# Editing a nanobody against peptidyl-prolyl cis-trans isomerase C

The target, peptidyl-prolyl cis-trans isomerase C: MFKTAAAVHILVKHKEQAEDIIKQLNNGANFGALAKRYSSCPSAKKGGDLGEFKRGQMVPQFDKVAFSGELLVPHLVKTKFGWHVVKVLYRT

The starting nanobody, numbered sequentially along its chain: QLQLVESGGGLVQAGGSMRLSCAASGTISTYYMGWHRQAPGKQRELVAKIWGGSTDYDDSVKGRFTISRDNTKNTVYLQMNSLKVEDTAVYYCAAGIPVANRWEYWGQGTQVTVSS

Backbone model:
């Protein structure tokens, strides 16, 4: 069972915004640049980088993707904060 | 590192009003902001929170307390009306990143005392 994950994310208000960001990523756009430009989270200044975190430190729907989602691909996640585009970098 | 400093607390008679302020050392527009309080002998409890224009309140303060923020001044407010003796507590301002299931930064607190 993995106890630690590392991820980057972009937080936006609307689902359509998040879906457009995923299309740009799939067309080769830089994740960090999109995070700095569009994300409403303070992590935007670090290219969306959340660093390492333990199970349960993030809200439930984010935590589920961080510990069970496919690595290195963008995921669309709805939370009470809005819509997240999440890329899980690794687990340990 | 976001630093938070509360002010505006003091002594007030029951039925009175008081406004607390929380000055932040940096931009707060991307943070999830909230007010908590801790009464003597009790656990700290969330009083009010604000994110993206949405507010939420503990049932004990609904209709009496209003959270607001001024992003140009990096300041969060708690307007407290119709104060009761049971509102007596140390009030803390808090900030969190909008993905975390906890509050990352805390002020030192300001005492509010409501006398009968």
């Amino acid at each position: 069972m993995f106890k630690t994950a590392a991820a980057v994310h972009i937080l936006v208000k609307h689902k359509e915004q998040a879906e457009d960001i995923i299309k740009q990523l799939n067309n080769g756009a830089n994740f960090g640049a999109l995070a700095k430009r569009y994300s409403s989270c303070p992590s935007a200044k670090k290219g969306g980088d959340l660093g390492e975190f333990k199970r349960g430190q993030m809200v439930p729907q984010f935590d589920k993707v961080a510990f069970s989602g496919e690595l290195l691909v963008p995921h669309l996640v709805k939370t009470k904060f809005g819509w997240h585009v999440v890329k899980v970098l690794y687990r340990t | 590192q976001l630093q938070l400093v509360e002010s505006g607390g003091g002594l007030v008679q029951a039925g009175g009003s008081m406004r607390l302020s929380c000055a932040a050392s940096g931009t707060i527009s991307t943070y999830y902001m909230g007010w908590h309080r801790q009464a003597p002998g009790k656990q700290r409890e969330l009083v009010a929170k604000i994110w993206g224009g949405s507010t939420d309140y503990d049932d004990s303060v609904k209709g009496r307390f209003t959270i607001s923020r001024d992003n140009t001044k990096n300041t969060v407010y708690l307007q407290m009306n119709s104060l009761k003796v049971e509102d007596t507590a140390v009030y803390y301002c808090a900030a969190g990143i909008p993905v975390a299931n906890r509050w990352e930064y805390w002020g030192q607190g300001t005492q509010v005392t409501v006398s009968s």

All structures and binding outcomes here are a computer model's predictions about the interface, not measurements.

## Design 1

What happens with histidine in place of Pro98 and leucine in place of Val99, both in the binder's CDR3 loop?

Prediction: The modelled interaction gets much weaker. In the baseline, the best design so far, Pro98 rests against the target's Leu11, Cys41, Pro42 and Phe81, while Val99 sits among its His9, Leu50, Met58, Phe62 and His84. The variant cannot be placed reliably. Larger side chains may crowd these sites, though neither edit can be singled out.

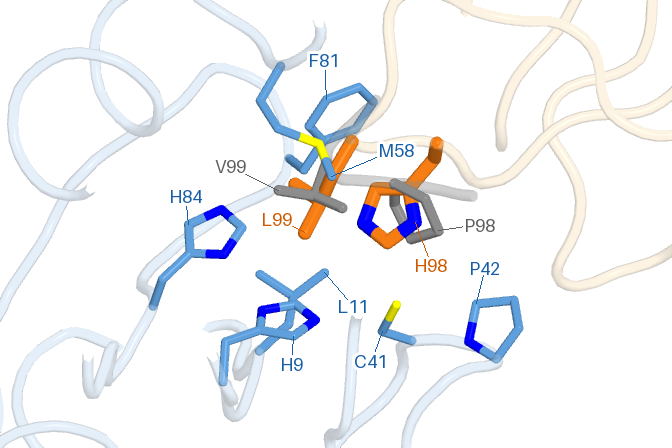
Histidine at 98 and leucine at 99 (old side chains gray, new orange), with target residues in blue, including His9, Pro42 and Phe81. Each close-up shows one of several predicted models, with close polar atoms joined by dashes; the discussion ignores those that don't recur across predictions.

## Design 2

How does the binder fare with arginine in place of Ile97 in CDR3?

Prediction: It comes out far behind. Ile97 lies against the target's Pro42, and with arginine no dependable binding arrangement emerges. Losing that one nonpolar contact does not obviously explain so large a drop.

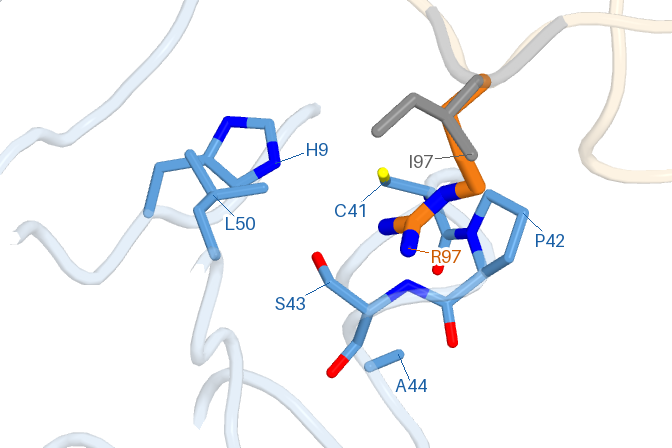
Arginine at 97, overlaid on the baseline's pose, near the target's Cys41, Pro42 and Leu50.

## Design 3

What follows from glutamate in place of Tyr32 in CDR1, together with serine in place of Pro98?

Prediction: The pair falls far behind the baseline. Both original residues touch the target's Phe81, and the model finds no convincing fit for their replacements. Polar side chains might cover that aromatic ring less well, but this design alone cannot separate the edits.

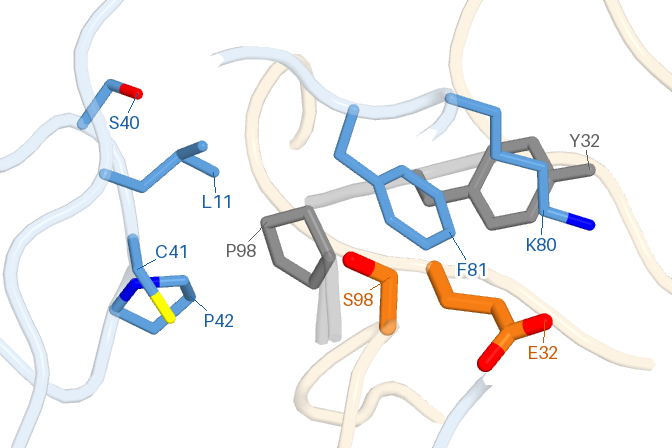
Glutamate at 32 and serine at 98, with the target's Pro42, Lys80 and Phe81.

## Design 4

What does valine in place of Trp51, in CDR2, do?

Prediction: It greatly weakens the modelled interaction. Trp51 leans on the target's Leu11 and Phe81 and hydrogen-bonds to the Phe81 backbone. Valine is hydrophobic too, but it is short and its side chain cannot donate a hydrogen bond, which may be why the binder's position becomes uncertain.

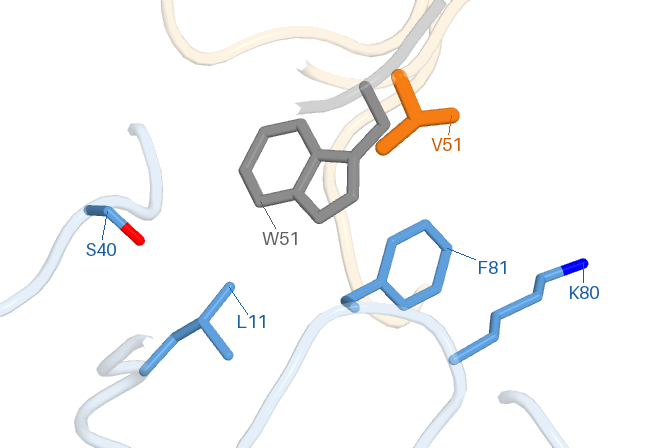
Valine at 51, with the target's Leu11 and Phe81.

## Design 5

And what about glutamate in place of Tyr32 on its own?

Prediction: This design comes out ahead and becomes the baseline. Glu32 keeps the contact with the target's Phe81, while the binder's Ile97 eases away from Pro42. A negative charge near the target's Lys80 plausibly helps, although no salt bridge appears here. The result also points to serine as the trouble in design 3.

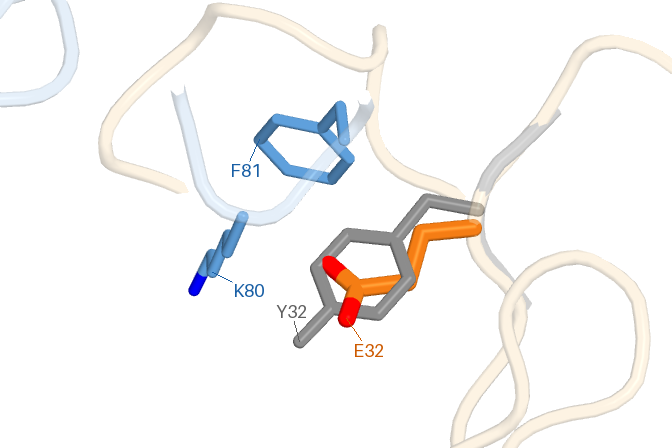
Glutamate at 32, with the target's Lys80 and Phe81.

## Design 6

Which way does the design move with methionine in place of Tyr31 in CDR1 and phenylalanine in place of Ile97?

Prediction: It drops far behind. In the baseline, Tyr31 rests on the target's Pro42, and Ile97 only grazes Cys41 and Pro42. Aromatic rings pair well with proline, so losing the tyrosine may matter, but without a trustworthy structure of the variant, either edit could be responsible.

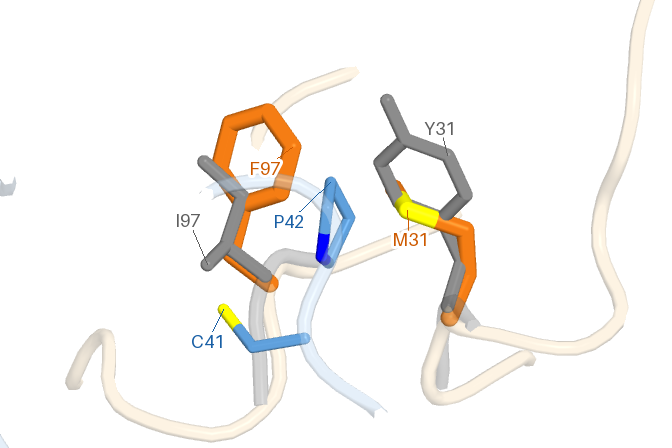
Methionine at 31 and phenylalanine at 97, with the target's Cys41 and Pro42.

## Design 7

What comes of aspartate in place of Trp51, leucine in place of Pro98 and isoleucine in place of Asn101?

Prediction: The modelled interaction is far weaker, with no settled placement. Two rings that touched the target's Leu11 and Phe81 are gone. So is CDR3's Asn101, which contacted the target's Met58 and hydrogen-bonded to the backbone at Gly56 and Gln57. Any of these losses could contribute.

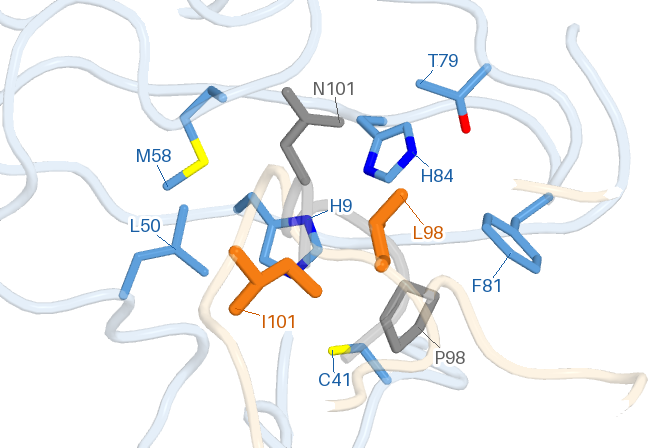
Leucine at 98 and isoleucine at 101, with the target's Cys41, Met58 and Phe81.

## Design 8

How does isoleucine in place of Pro98 compare with the baseline?

Prediction: It ends up far behind. Proline fits between the target's Leu11, Cys41, Pro42 and Phe81, whereas the isoleucine variant has no reliable fit. Hydrophobicity alone seems insufficient: proline's compact ring, or its restraint on the loop's backbone, probably matters.

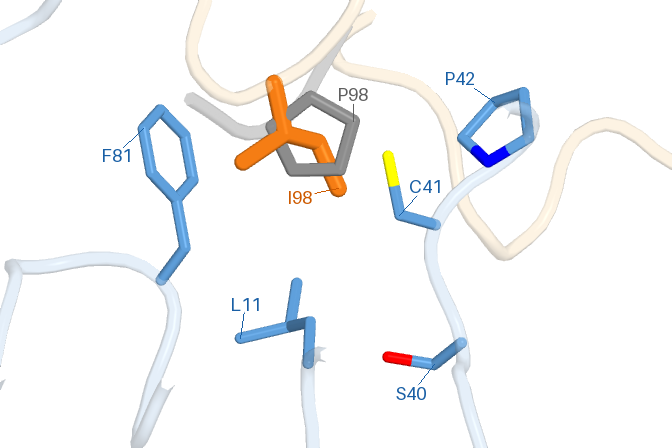
Isoleucine at 98, with the target's Leu11, Cys41, Pro42 and Phe81.

## Design 9

What is the effect of asparagine in place of Thr30 in CDR1 and aspartate in place of Gly52 in CDR2?

Prediction: The modelled interaction gets stronger, and both edits are carried forward. Thr30 touched the target's Ser40, Cys41 and Pro42. Asn30 gives up Cys41 but adds a hydrogen bond to the Ser40 backbone. Asp52 just reaches the target's Lys13, where glycine had no lasting contact.

Elsewhere, the binder's Glu32 now forms a salt bridge with the target's Lys80, and Ile97 settles back against Pro42. The new polar contacts may explain the gain, though it cannot be assigned to one edit.

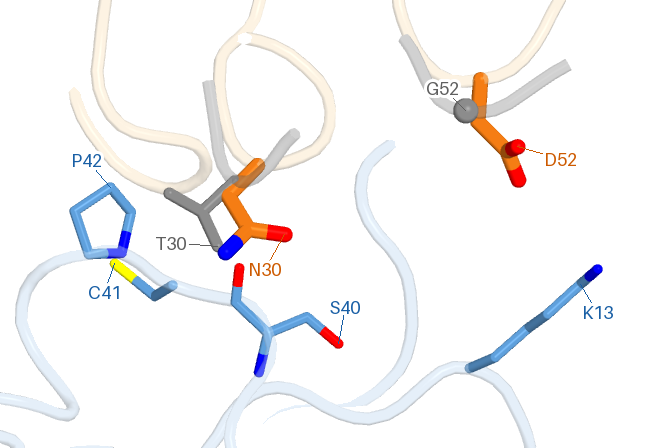
Asparagine at 30 and aspartate at 52, with the target's Lys13, Ser40 and Pro42.

## Design 10

What if threonine returns in place of Asn30, alongside aspartate in place of Trp51?

Prediction: The design trails far behind, and its position on the target is unclear. The edits remove side chains that hydrogen-bonded to the target's backbone at Ser40 and Phe81. Since earlier baselines accommodated threonine, losing tryptophan is the likelier cause.

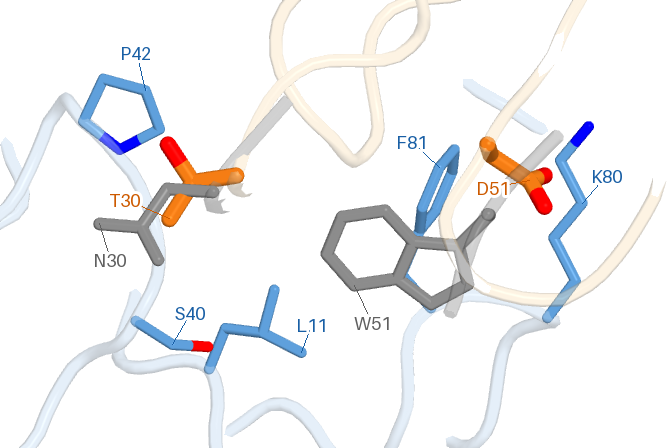
Threonine at 30 and aspartate at 51, with the target's Leu11, Ser40 and Phe81.

## Design 11

What difference does leucine in place of Val99 make by itself?

Prediction: The modelled interaction weakens sharply. Valine occupies the pocket lined by the target's His9, Leu50, Met58, Phe62 and His84, and its backbone hydrogen-bonds to that of Val59. With just one more carbon, leucine yields no credible complex, suggesting that the pocket is strict about size or shape.

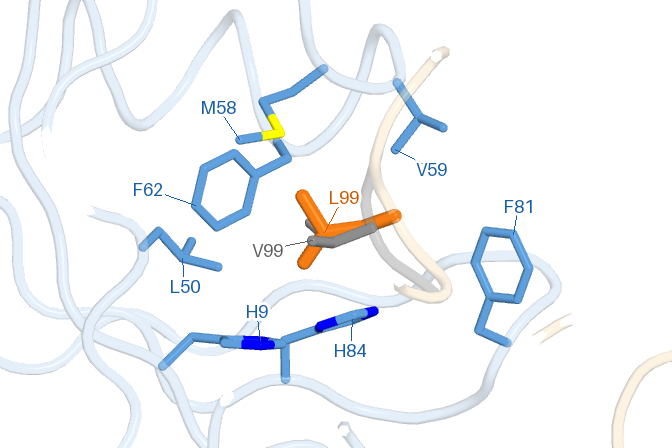
Leucine at 99, with the target's His9, Leu50, Met58, Phe62 and His84.

## Design 12

How does CDR3 respond to arginine in place of Ile97, threonine in place of Ala100 and proline in place of Trp103?

Prediction: The design comes out far ahead, so all three edits enter the baseline. Arg97 keeps isoleucine's contact with the target's Pro42 and adds Cys41. Thr100, like alanine, skims the target's Gln57, Met58 and Val59, and now brushes Phe81 too. Position 103 has no consistent contact before or after.

These small changes do not account for so large a gain, though a reshaped or stiffened loop might. Arginine alone fell far behind in design 2, so its effect appears to depend on the rest of the binder.

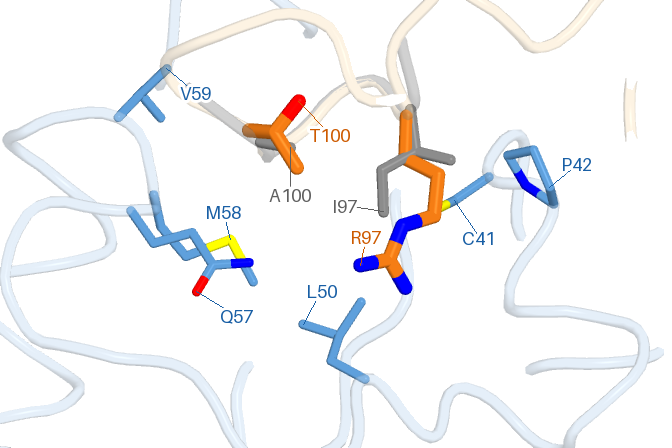
Arginine at 97 and threonine at 100, with the target's Cys41, Pro42, Gln57 and Met58.

## Design 13

On this baseline, what does aspartate in place of Trp51 do alone?

Prediction: It leaves the modelled interaction much weaker, with no well-defined complex. Aspartate, like valine earlier, probably cannot reproduce tryptophan's broad contact with the target's Leu11 and Phe81 or its hydrogen bond to the backbone.

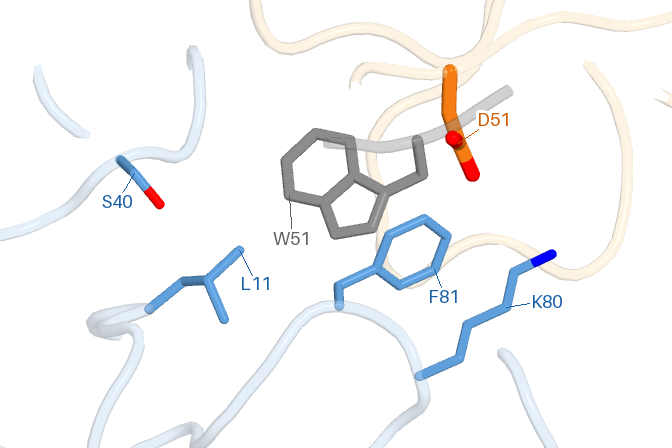
Aspartate at 51, with the target's Leu11, Lys80 and Phe81.

## Design 14

Where do phenylalanine in place of Glu32 and asparagine in place of Pro98 leave the design?

Prediction: They put it far behind. Phe32 still touches the target's Phe81 but cannot form the salt bridge to Lys80. Asn98 gains a hydrogen bond to the target's Ser40 backbone while losing Pro42. The disturbance also spreads: the binder's Trp51 loses Leu11 and its bond to Phe81, and Arg97 loses Cys41. One new hydrogen bond apparently cannot repay all this.

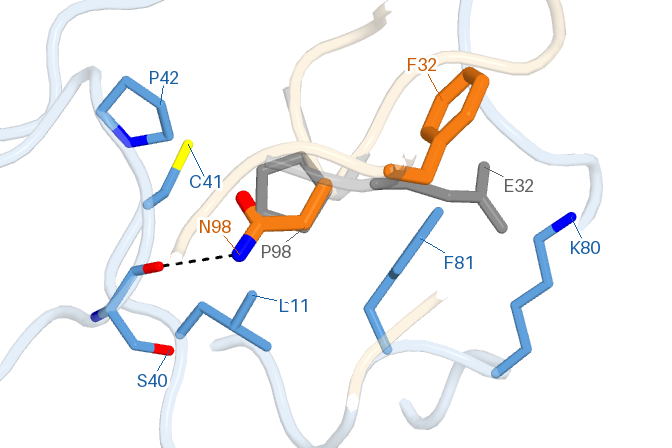
Phenylalanine at 32 and asparagine at 98, with the target's Ser40, Pro42, Lys80 and Phe81.

## Design 15

What results from alanine in place of Tyr31, aspartate in place of Trp51 and glycine in place of Asn101?

Prediction: A far weaker modelled interaction results, and the binder has no clear placement. Tyr31 had covered the target's Pro42, and Asn101 had held its loop from Gly56 to Val59. Aspartate at 51 causes a large drop alone, so little can be learned about the other two edits.

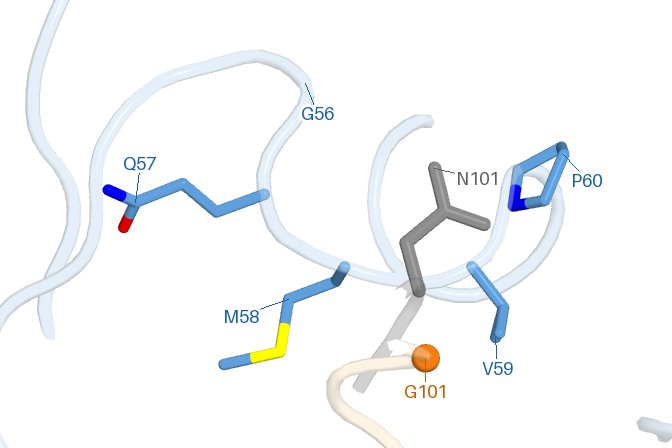
Glycine at 101, with the target's Gly56 through Pro60.

## Design 16

Does serine in place of Arg102, in CDR3, change the picture?

Prediction: The design comes out about level, and the baseline keeps arginine. Arg102 only brushes the target's Gln57, and serine makes no lasting contact. The binder's Asn101 gains a hydrogen bond to the Met58 backbone, while Val99 loses touch with Leu50. Position 102 appears peripheral.

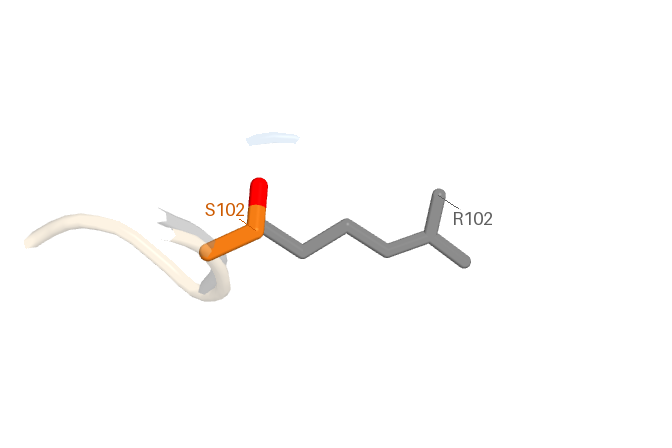
Serine at 102, with no target residue near enough to draw.

## Design 17

How does leucine in place of Glu32 fare?

Prediction: The modelled interaction gets far weaker. Leucine preserves the contact with the target's Phe81 but forfeits the salt bridge to Lys80. Since tyrosine also trailed glutamate here, negative charge is probably what distinguishes the favored residue.

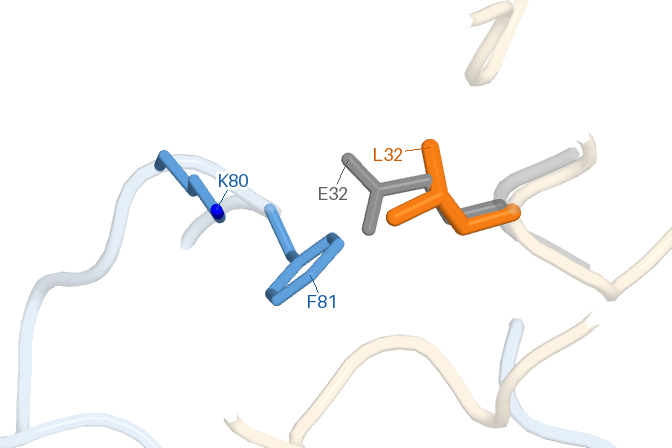
Leucine at 32, with the target's Lys80 and Phe81.

## Design 18

What happens with glutamine in place of Lys49, in CDR2?

Prediction: The modelled interaction is essentially unchanged, and lysine stays. Lys49 puts a positive charge near the target's Lys80, whereas neutral glutamine makes only glancing contact with it. Removing a like charge might be expected to help, but the repulsion seems to cost little, perhaps because the binder's Glu32 offsets it.

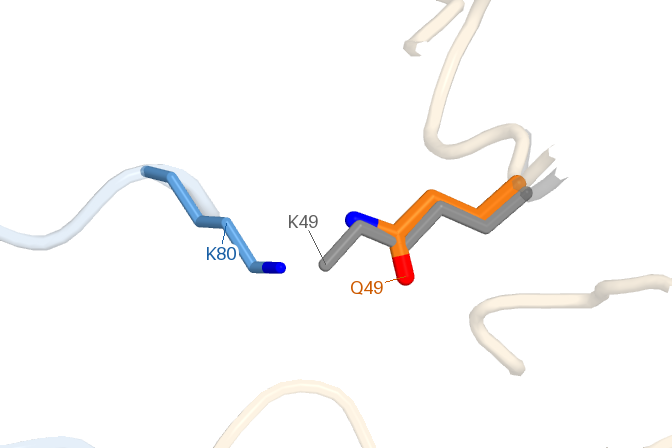
Glutamine at 49, with the target's Lys80.

## Design 19

What do glycine in place of Asn30, alanine in place of Pro98 and alanine in place of Val99 do together?

Prediction: The design lands far behind. Gly30 scarcely reaches the target's Ser40 and Pro42, where asparagine rested. Ala98 retains only Phe81, and Ala99 only Phe62 and the backbone bond to Val59. The binder's Trp51 also loses its hydrogen bond.

Nearby in the binder, Arg97 trades its Cys41 contact for a bond to the Leu50 backbone, Thr100 meets Met58, and Arg102 meets Gln57. These gains apparently cannot make up for an underfilled center.

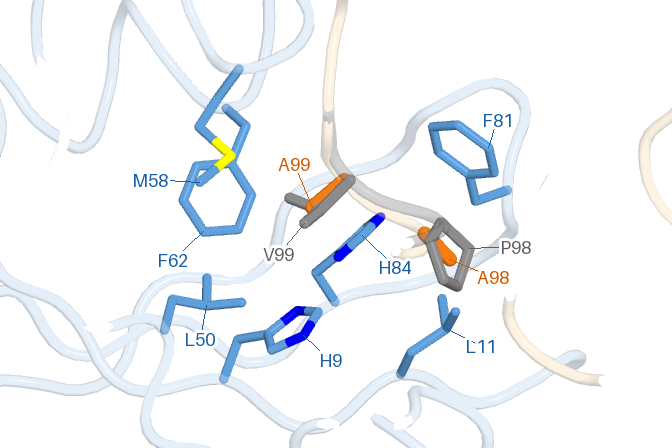
Alanines at 98 and 99, with the target's Leu11, Met58, Phe62 and Phe81.

## The final design

The best overall is design 12: QLQLVESGGGLVQAGGSMRLSCAASGTISNYEMGWHRQAPGKQRELVAKIWDGSTDYDDSVKGRFTISRDNTKNTVYLQMNSLKVEDTAVYYCAAGRPVTNRPEYWGQGTQVTVSS

It comes out far ahead of the starting nanobody in the prediction, with a confidently modelled interface. Its new residues are Asn30, Glu32, Asp52, Arg97, Thr100 and Pro103.

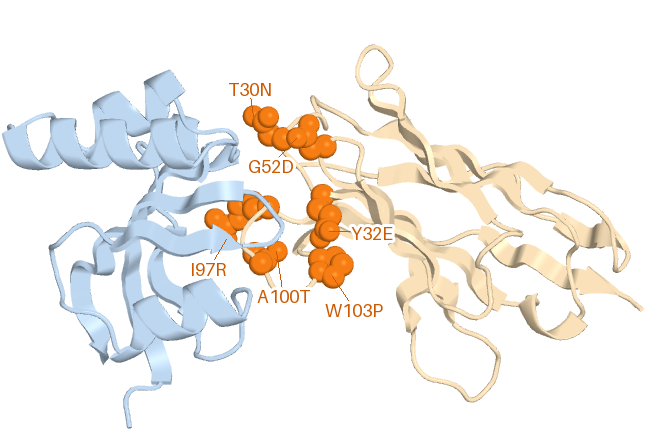
The whole final complex, with the target pale blue, the binder pale orange and side chains that differ from the start as orange spheres.

## What the target wants from a binder

The predictions favor a closely fitted, largely nonpolar core built on three binder residues. Trp51 supplies a broad ring against the target's Leu11 and Phe81, plus a hydrogen bond to its backbone. Pro98 sets a compact ring between those residues and the target's Cys41 and Pro42. Val99 puts a small branched side chain into the pocket around the target's Met58 and Phe62.

Around this core, they favor glutamate at binder position 32, paired with the target's Lys80. The binder's Asn30, Tyr31 and Arg97 surround the target's Pro42, and Asn101 hydrogen-bonds to the backbone at Gly56 and Gln57. The individual worth of these four is less certain, and arginine is favored only in combination with other edits. Binder positions 49 and 102 each tolerate the neutral polar residue tried.

The predictions argue against shrinking Trp51, replacing Pro98, enlarging Val99 or removing the charge at 32. At each of those positions, even a hydrophobic substitute makes the modelled interaction much weaker.